Minibinder design against a SAV-6107-like HEPN domain-containing protein from Streptomyces

Target sequence: MTTIRPAAPVPSARTPRLPAPLPPPQPSASTPEELLAAADRLLGTATASTTGVWPRAVALLLRHALEEALRRYWRARTPQLARCSPHAQSLCLESYADPETARRWSTTWAGLSRACHYHGYELAPTYAELCAWRDDVDRVIGALARRTR

Starting binder: LSDERFAGEEVREKLEEAKAELQEIYSDPDFKGGVRYLVVKATLSFYADELYEEFGIEVDVDELREVVAEL

A model of the two together, with the target as the first chain:
């Protein structure tokens, strides 16, 4: 019934062996560094008071940068994992590679996700919060880049 | 829209929200060039995730861009 369970489907594939290989990466794919730089540009102009969408735009860019950093990490090592959910990818990072970076990834991603879900009377994230998240994203990107082997 | 995936009123409200946010991005001089492009893609990705989580609708960023443009 439409009103009882508006549930997102549970990911059915527990293994990284999904049926169709993806086509080659498209030239328009954004790197984590490009997404972080775009967030930095918005943060640099945010103190000039622009529109009310800029704090959410920063949070969106930062969350996307985290996801792309983790996808890039796994694509270089175990491409099947790069096609799994970000949550599954972070659990694998914690269990088999880098638990400290995985925990920072997860904590930062959760904070950014709350910021992206601004609704109604919820307060937008502050500049200080965004800068702190920005710094955590930068640390995660750096840590994953050093471990790309 | 004739696509049945997007026929529900709650789904349409979410799509109108996405359209409004994109319109603000396009009209803001601080969102220029490469920054605008990245923000638009990140915004569409967010709404694609929201549509999946709330309604079970699967749509990719490029497809969602077209759907929102037709509103």
């Amino acid at each position: 019934m439409t009103t009882i369970r508006p549930a997102a489907p549970v990911p059915s594939a527990r293994t990284p062996r999904l049926p169709a290989p993806l086509p080659p990466p498209q030239p328009s794919a954004s790197t984590p560094e490009e997404l972080l730089a775009a967030a930095d540009r918005l943060l640099g102009t945010a103190t000039a008071s622009t529109t009310g969408v800029w704090p959410r735009a920063v949070a969106l860019l930062l969350r996307h940068a985290l996801e792309e950093a983790l996808r890039r990490y796994w694509r270089a090592r175990t491409p099947q994992l790069a096609r799994c959910s970000p949550h599954a990818q972070s659990l694998c990072l914690e269990s088999y590679a880098d638990p400290e970076t995985a925990r920072r990834w997860s904590t930062t991603w959760a904070g950014l996700s709350r910021a992206c879900h601004y609704h109604g009377y919820e307060l937008a994230p502050t500049y200080a919060e965004l800068c702190a998240w920005r710094d955590d994203v930068d640390r995660v990107i750096g840590a994953l880049a050093r471990r790309t082997r | 829209l004739s696509d049945e995936r997007f026929a529900g009123e709650e789904v349409r409200e979410k799509l109108e929200e996405a359209k409004a946010e994109l319109q603000e991005i396009y009209s803001d001089p601080d969102f220029k060039g490469g920054v605008r492009y990245l923000v638009v893609k990140a915004t569409l990705s967010f709404y694609a995730d929201e549509l999946y989580e709330e309604f079970g609708i699967e749509v990719d960023v490029d497809e969602l861009r077209e759907v929102v443009a037709e509103l």

All structures and outcomes here were computed, and no affinity measurements support them.

E53Q was predicted to reduce target engagement relative to the starting design. The binder's Glu53, in helix 2, had made no lasting contact with the target, yet with glutamine there the complex could not be modelled reliably. The contacts did not explain the loss.

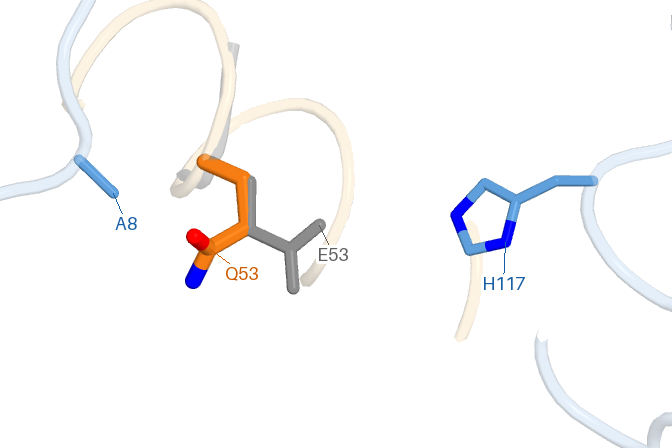
E53Q laid onto the earlier design's pose near target Ala8 and His117, with the old side chain gray, the new one orange and target residues blue. These views use one predicted model apiece and draw its polar contacts as dashes; the text goes by what most predictions agree on, which may be fewer bonds.

The predicted effect of Y26R on binding was favorable, and it became the best design so far. Neither tyrosine nor arginine at this helix 1 position made steady contact with the target. The binder settled differently, so the benefit may have been indirect.

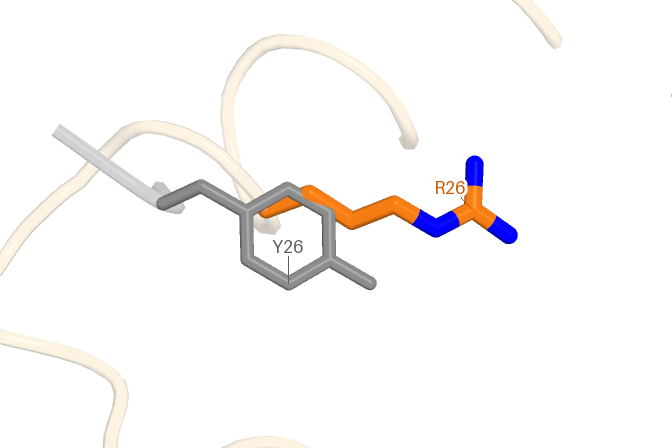
Y26R, with no target residue close enough to be drawn.

Bearing L38V+Y47W, the binder was predicted to bind far less strongly. In helix 2, Leu38 had rested against target Leu35 and Tyr47 had hydrogen-bonded to target Arg56. The variant had no dependable placement. Valine's shorter reach or tryptophan's bulk could have been responsible.

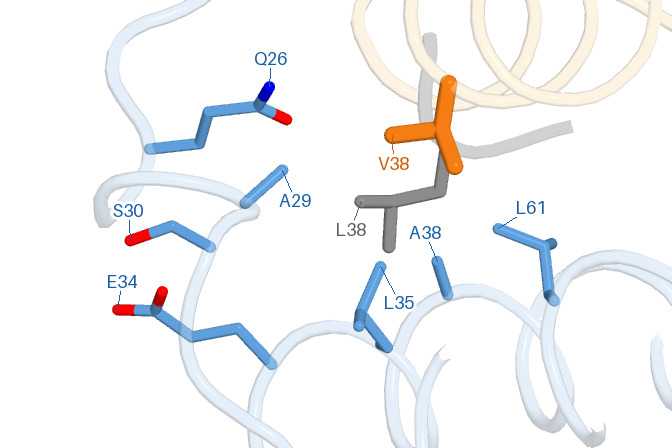
L38V among target Glu34, Leu35, Ala38 and Leu61.

The L38K+Y47H variant probably bound more strongly, according to the prediction, and both mutations were carried forward. Lys38 kept the contact with target Leu35 and also reached target Glu34, plausibly because lysine offers a long nonpolar stem and a positive tip. His47 only grazed target Arg56, and binder Glu21 lost its packing against that arginine. The gain could not be assigned to either mutation alone.

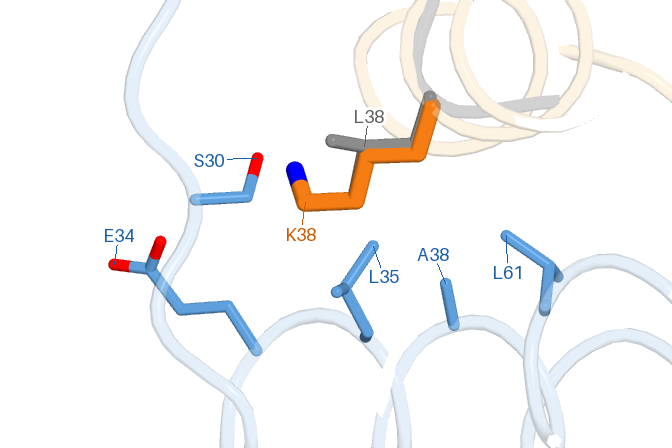
L38K beside target Ser30, Glu34 and Leu35.

In terms of predicted binding, S27A was neither a gain nor a loss, and it was not kept. This helix 1 position had no persistent target contact with or without its hydroxyl.

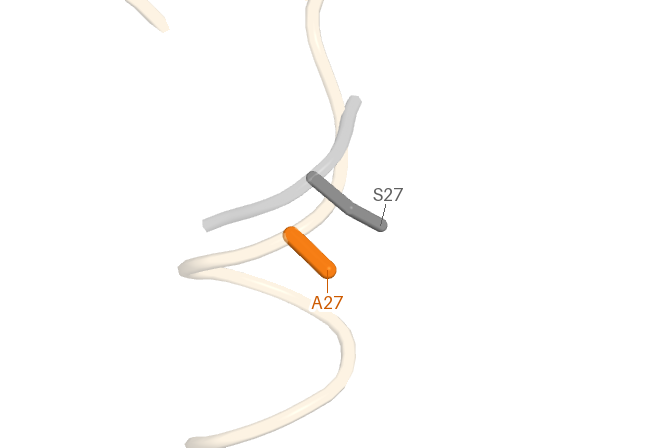
S27A, with no target residue near enough to show.

D30Y+S45T left computed target engagement comparable to the best design so far, and was set aside. In the binder's loop, Asp30 had touched target Thr45 and hydrogen-bonded to target Ser49. Tyr30 spread across target Leu42, Thr45, Ala46, Ser49 and Trp54 and hydrogen-bonded to the Leu42 backbone. In helix 2, Ser45 had brushed target His64 and Glu67, while Thr45 brushed only the histidine. The binder moved, and its broader contact brought no net gain.

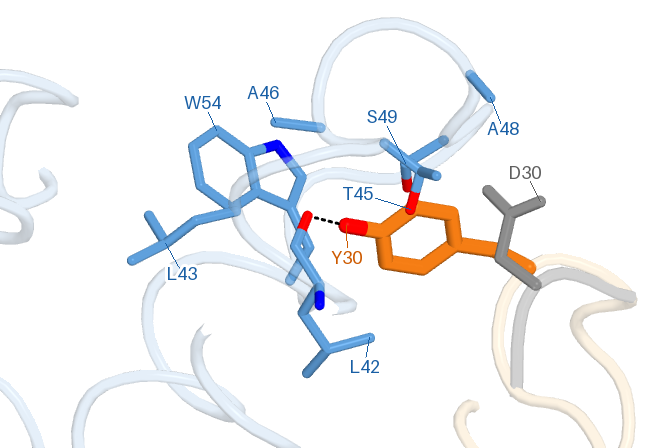
D30Y with target Leu42, Thr45, Ala46, Ser49 and Trp54.

The modelled effect of A42V on binding was severely detrimental. Like alanine, valine at this helix 2 position sat against target Leu60, Leu61 and His64. However, the binder was displaced: its Lys38 left target Leu35, and its Asp49 lost a salt bridge to target Arg63 while moving away from the like-charged target Glu67. The site apparently had too little room for a branched side chain.

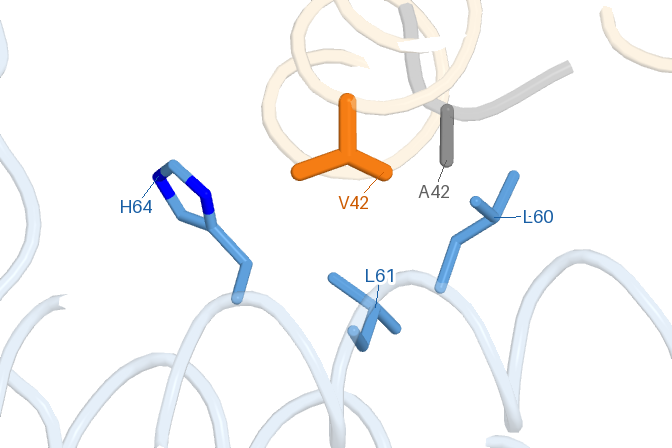
A42V facing target Leu60, Leu61 and His64.

With E24K, the binder was expected to bind much more weakly. Both side chains at this helix 1 position lay against target Val53, so the contacts offered no explanation. One possibility was that a positive charge suited this region poorly, with target Arg56 a helical turn from Val53.

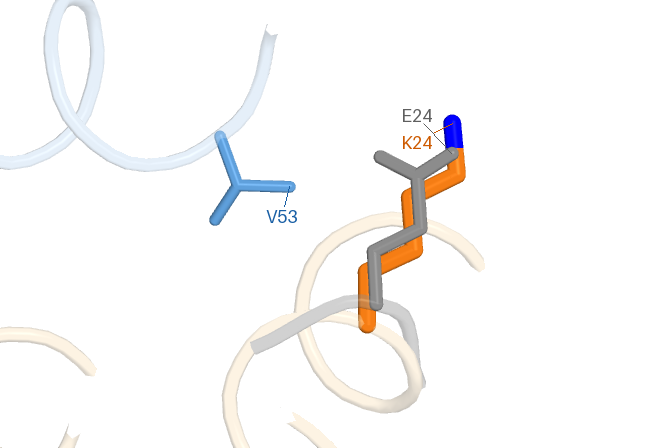
E24K next to target Val53.

The E50I variant probably bound far less strongly, going by the model. Glu50, in helix 2, had leaned against target His117 and hydrogen-bonded to it. Isoleucine cannot make that side-chain bond, which may be why no convincing bound arrangement emerged.

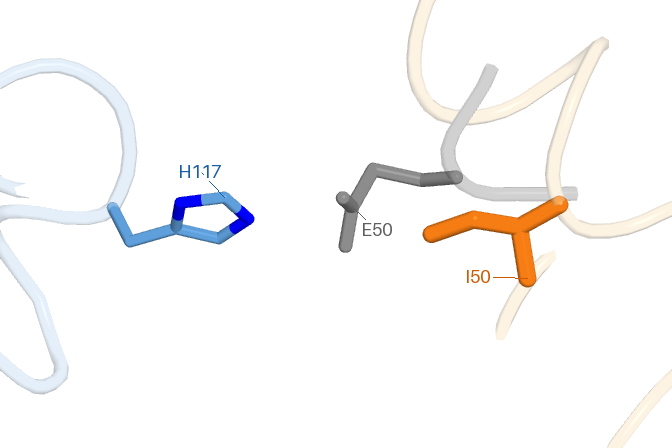
E50I laid onto the earlier design's pose beside target His117.

For predicted binding, V35L+K38L was a large step backward from the best design so far. In helix 2, Val35 had contacted target Ala38, Arg41 and Leu42, and its leucine replacement missed the arginine. Binder Leu38 still met target Leu35 but gave up lysine's contact with target Glu34. The binder also changed position, and this variant alone could not separate the two effects.

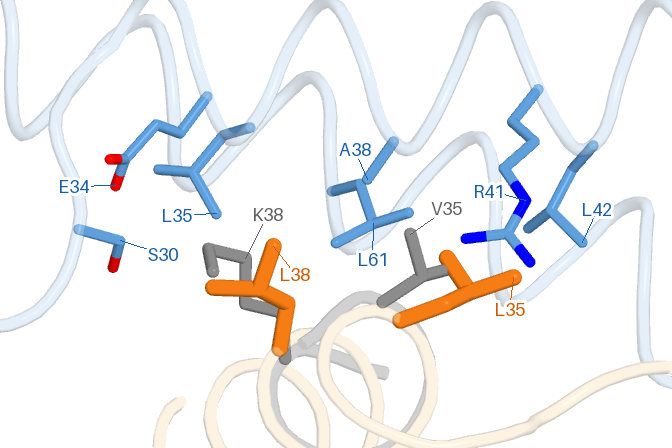
V35L+K38L with target Glu34, Leu35, Ala38, Arg41 and Leu42.

V35Q+V39Y sharply reduced predicted target engagement. These helix 2 valines had covered a largely nonpolar surface, Val35 at target Ala38, Arg41 and Leu42, and Val39 at target Ala57 and Leu61. The variant could not be placed with confidence. Burying a polar amide, forcing in a large ring, or both may have disrupted the fit.

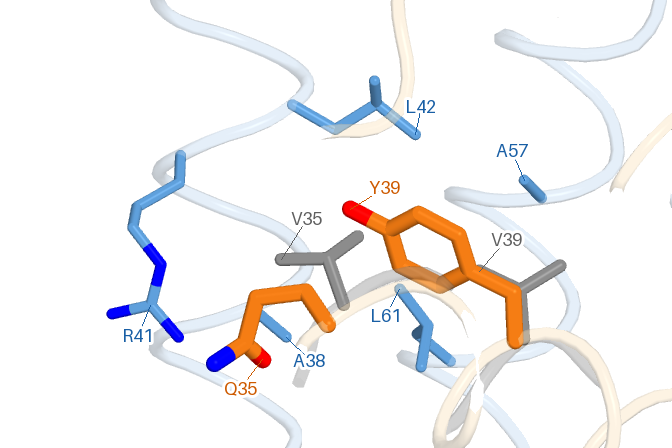
V35Q+V39Y with target Ala38, Arg41, Leu42, Ala57 and Leu61.

The computed effect of D30L+K41R on binding was favorable, making this the best design so far. Leu30 gave up aspartate's hydrogen bond to target Ser49, kept target Thr45 and added target Leu42 and Trp54, as the binder adjusted its position. In helix 2, Lys41 had skimmed target Ser28, while Arg41 held no regular contact. Leucine's fit to a hydrophobic patch was a plausible cause, though it was never tested alone.

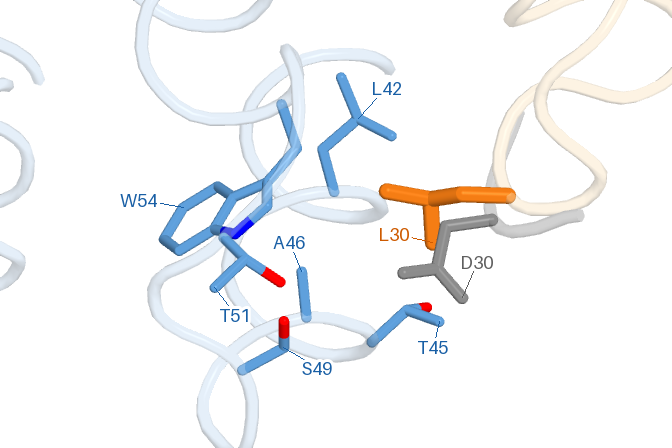
D30L beside target Leu42, Thr45, Ser49 and Trp54.

Carrying L30W+D49Q, the binder was predicted to bind less strongly. Trp30 retained target Thr45 and Trp54 but exchanged target Leu42 for Ala46. Asp49, in helix 2, had hydrogen-bonded to target Met1 and Thr2 and formed a salt bridge with target Arg63, despite the nearby negative charge of target Glu67. Gln49 hydrogen-bonded to Arg63 and Glu67 instead, and the binder shifted. Relieving the repulsion apparently did not offset what was lost at one or both positions.

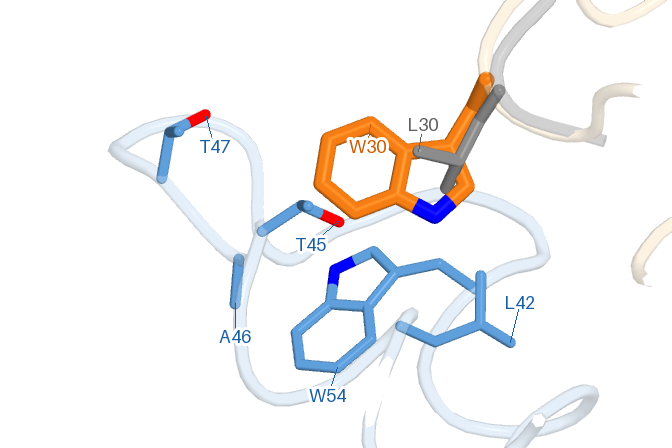
L30W with target Leu42, Thr45, Ala46 and Trp54.

The F46Y+E50Q variant probably bound less strongly, by the same modelling. Phe46, in helix 2, had nestled against target Leu60, Arg63, Cys116 and His117. Tyr46 lost the arginine and gained a hydrogen bond to His117, while Gln50 lost glutamate's bond and hardly reached that histidine. Together with E50I, this suggested that the carboxylate mattered, although the tyrosine may have contributed.

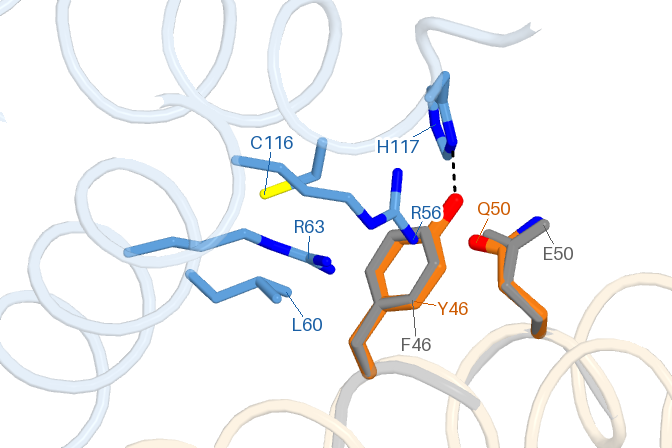
F46Y+E50Q, with the old binder laid onto the new pose, near target Leu60, Arg63, Cys116 and His117.

In terms of expected binding, V35L was neither an advance nor a setback, and valine was retained. Leucine again met target Ala38 and Leu42 without reaching target Arg41. That tolerance pointed to K38L as the likelier cause of the loss with V35L+K38L, although the binder had since changed at positions 30 and 41.

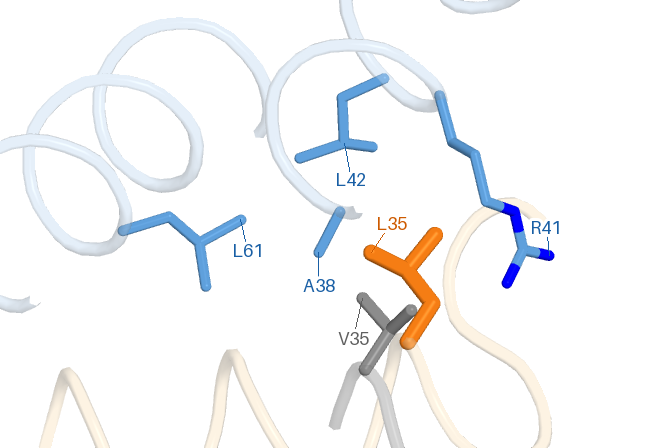
V35L among target Ala38, Arg41, Leu42 and Leu61.

F31M+V35F greatly reduced modelled target engagement. Phe31, in the loop, had fitted against target Leu42, Val53, Trp54 and Ala57, and Met31 kept only Leu42. Phe35 stayed against target Ala38 and Leu42 but traded target Arg41 for Leu61. As the binder moved, its Asp28 met target Val53 and its Lys38 left target Glu34. Losing the ring at 31, crowding at 35, or both could account for the result.

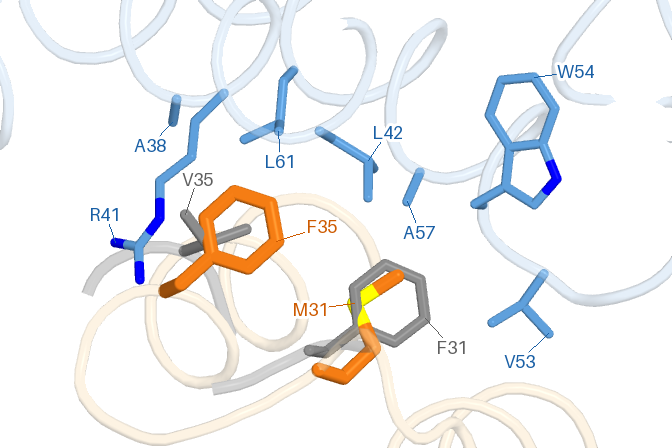
F31M+V35F with target Ala38, Leu42, Val53, Trp54, Ala57 and Leu61.

The best design overall carried Y26R+D30L+L38K+K41R+Y47H. It was predicted to bind far better than the starting design, with a confidently modelled interface.

Final binder: LSDERFAGEEVREKLEEAKAELQEIRSDPLFKGGVRYKVVRATLSFHADELYEEFGIEVDVDELREVVAEL

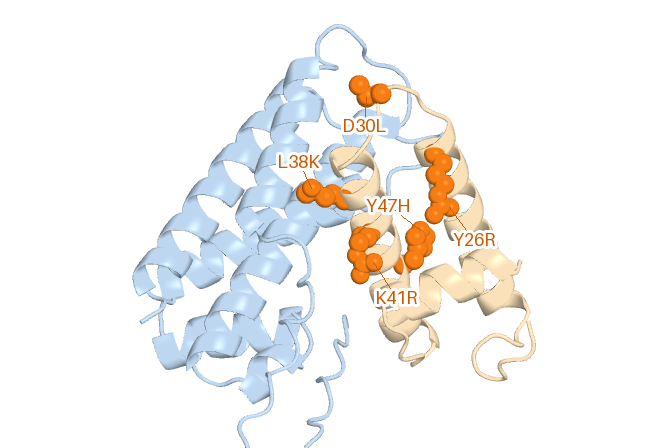
The whole final complex, with the target pale blue, the binder pale orange and side chains that differ from the start as orange spheres.

The predictions favored a closely fitted hydrophobic face built from the binder's loop and helix 2. Leu30 and Phe31 covered the patch around target Leu42 and Trp54. Beside them, the preferred binder residues were valine or leucine at 35, valine at 39, a small alanine at 42 against target Leu60, Leu61 and His64, and phenylalanine at 46 by target Cys116 and His117.

Around that face, the predictions favored charged binder residues: Lys38 by target Glu34, Asp49 by target Arg63, Glu50 by target His117 and Glu24 by target Val53, with Glu21 forming a salt bridge to target Arg56. Binder Arg26 and Glu53 were also preferred, despite lacking steady contacts. The changes to avoid were valine at binder position 42, charge reversal at 24 and removal of the acid at 50 or 53. Large rings at binder positions 30, 35, 39 and 47 never appeared as new residues in an improved variant, though each was tried only alongside another mutation.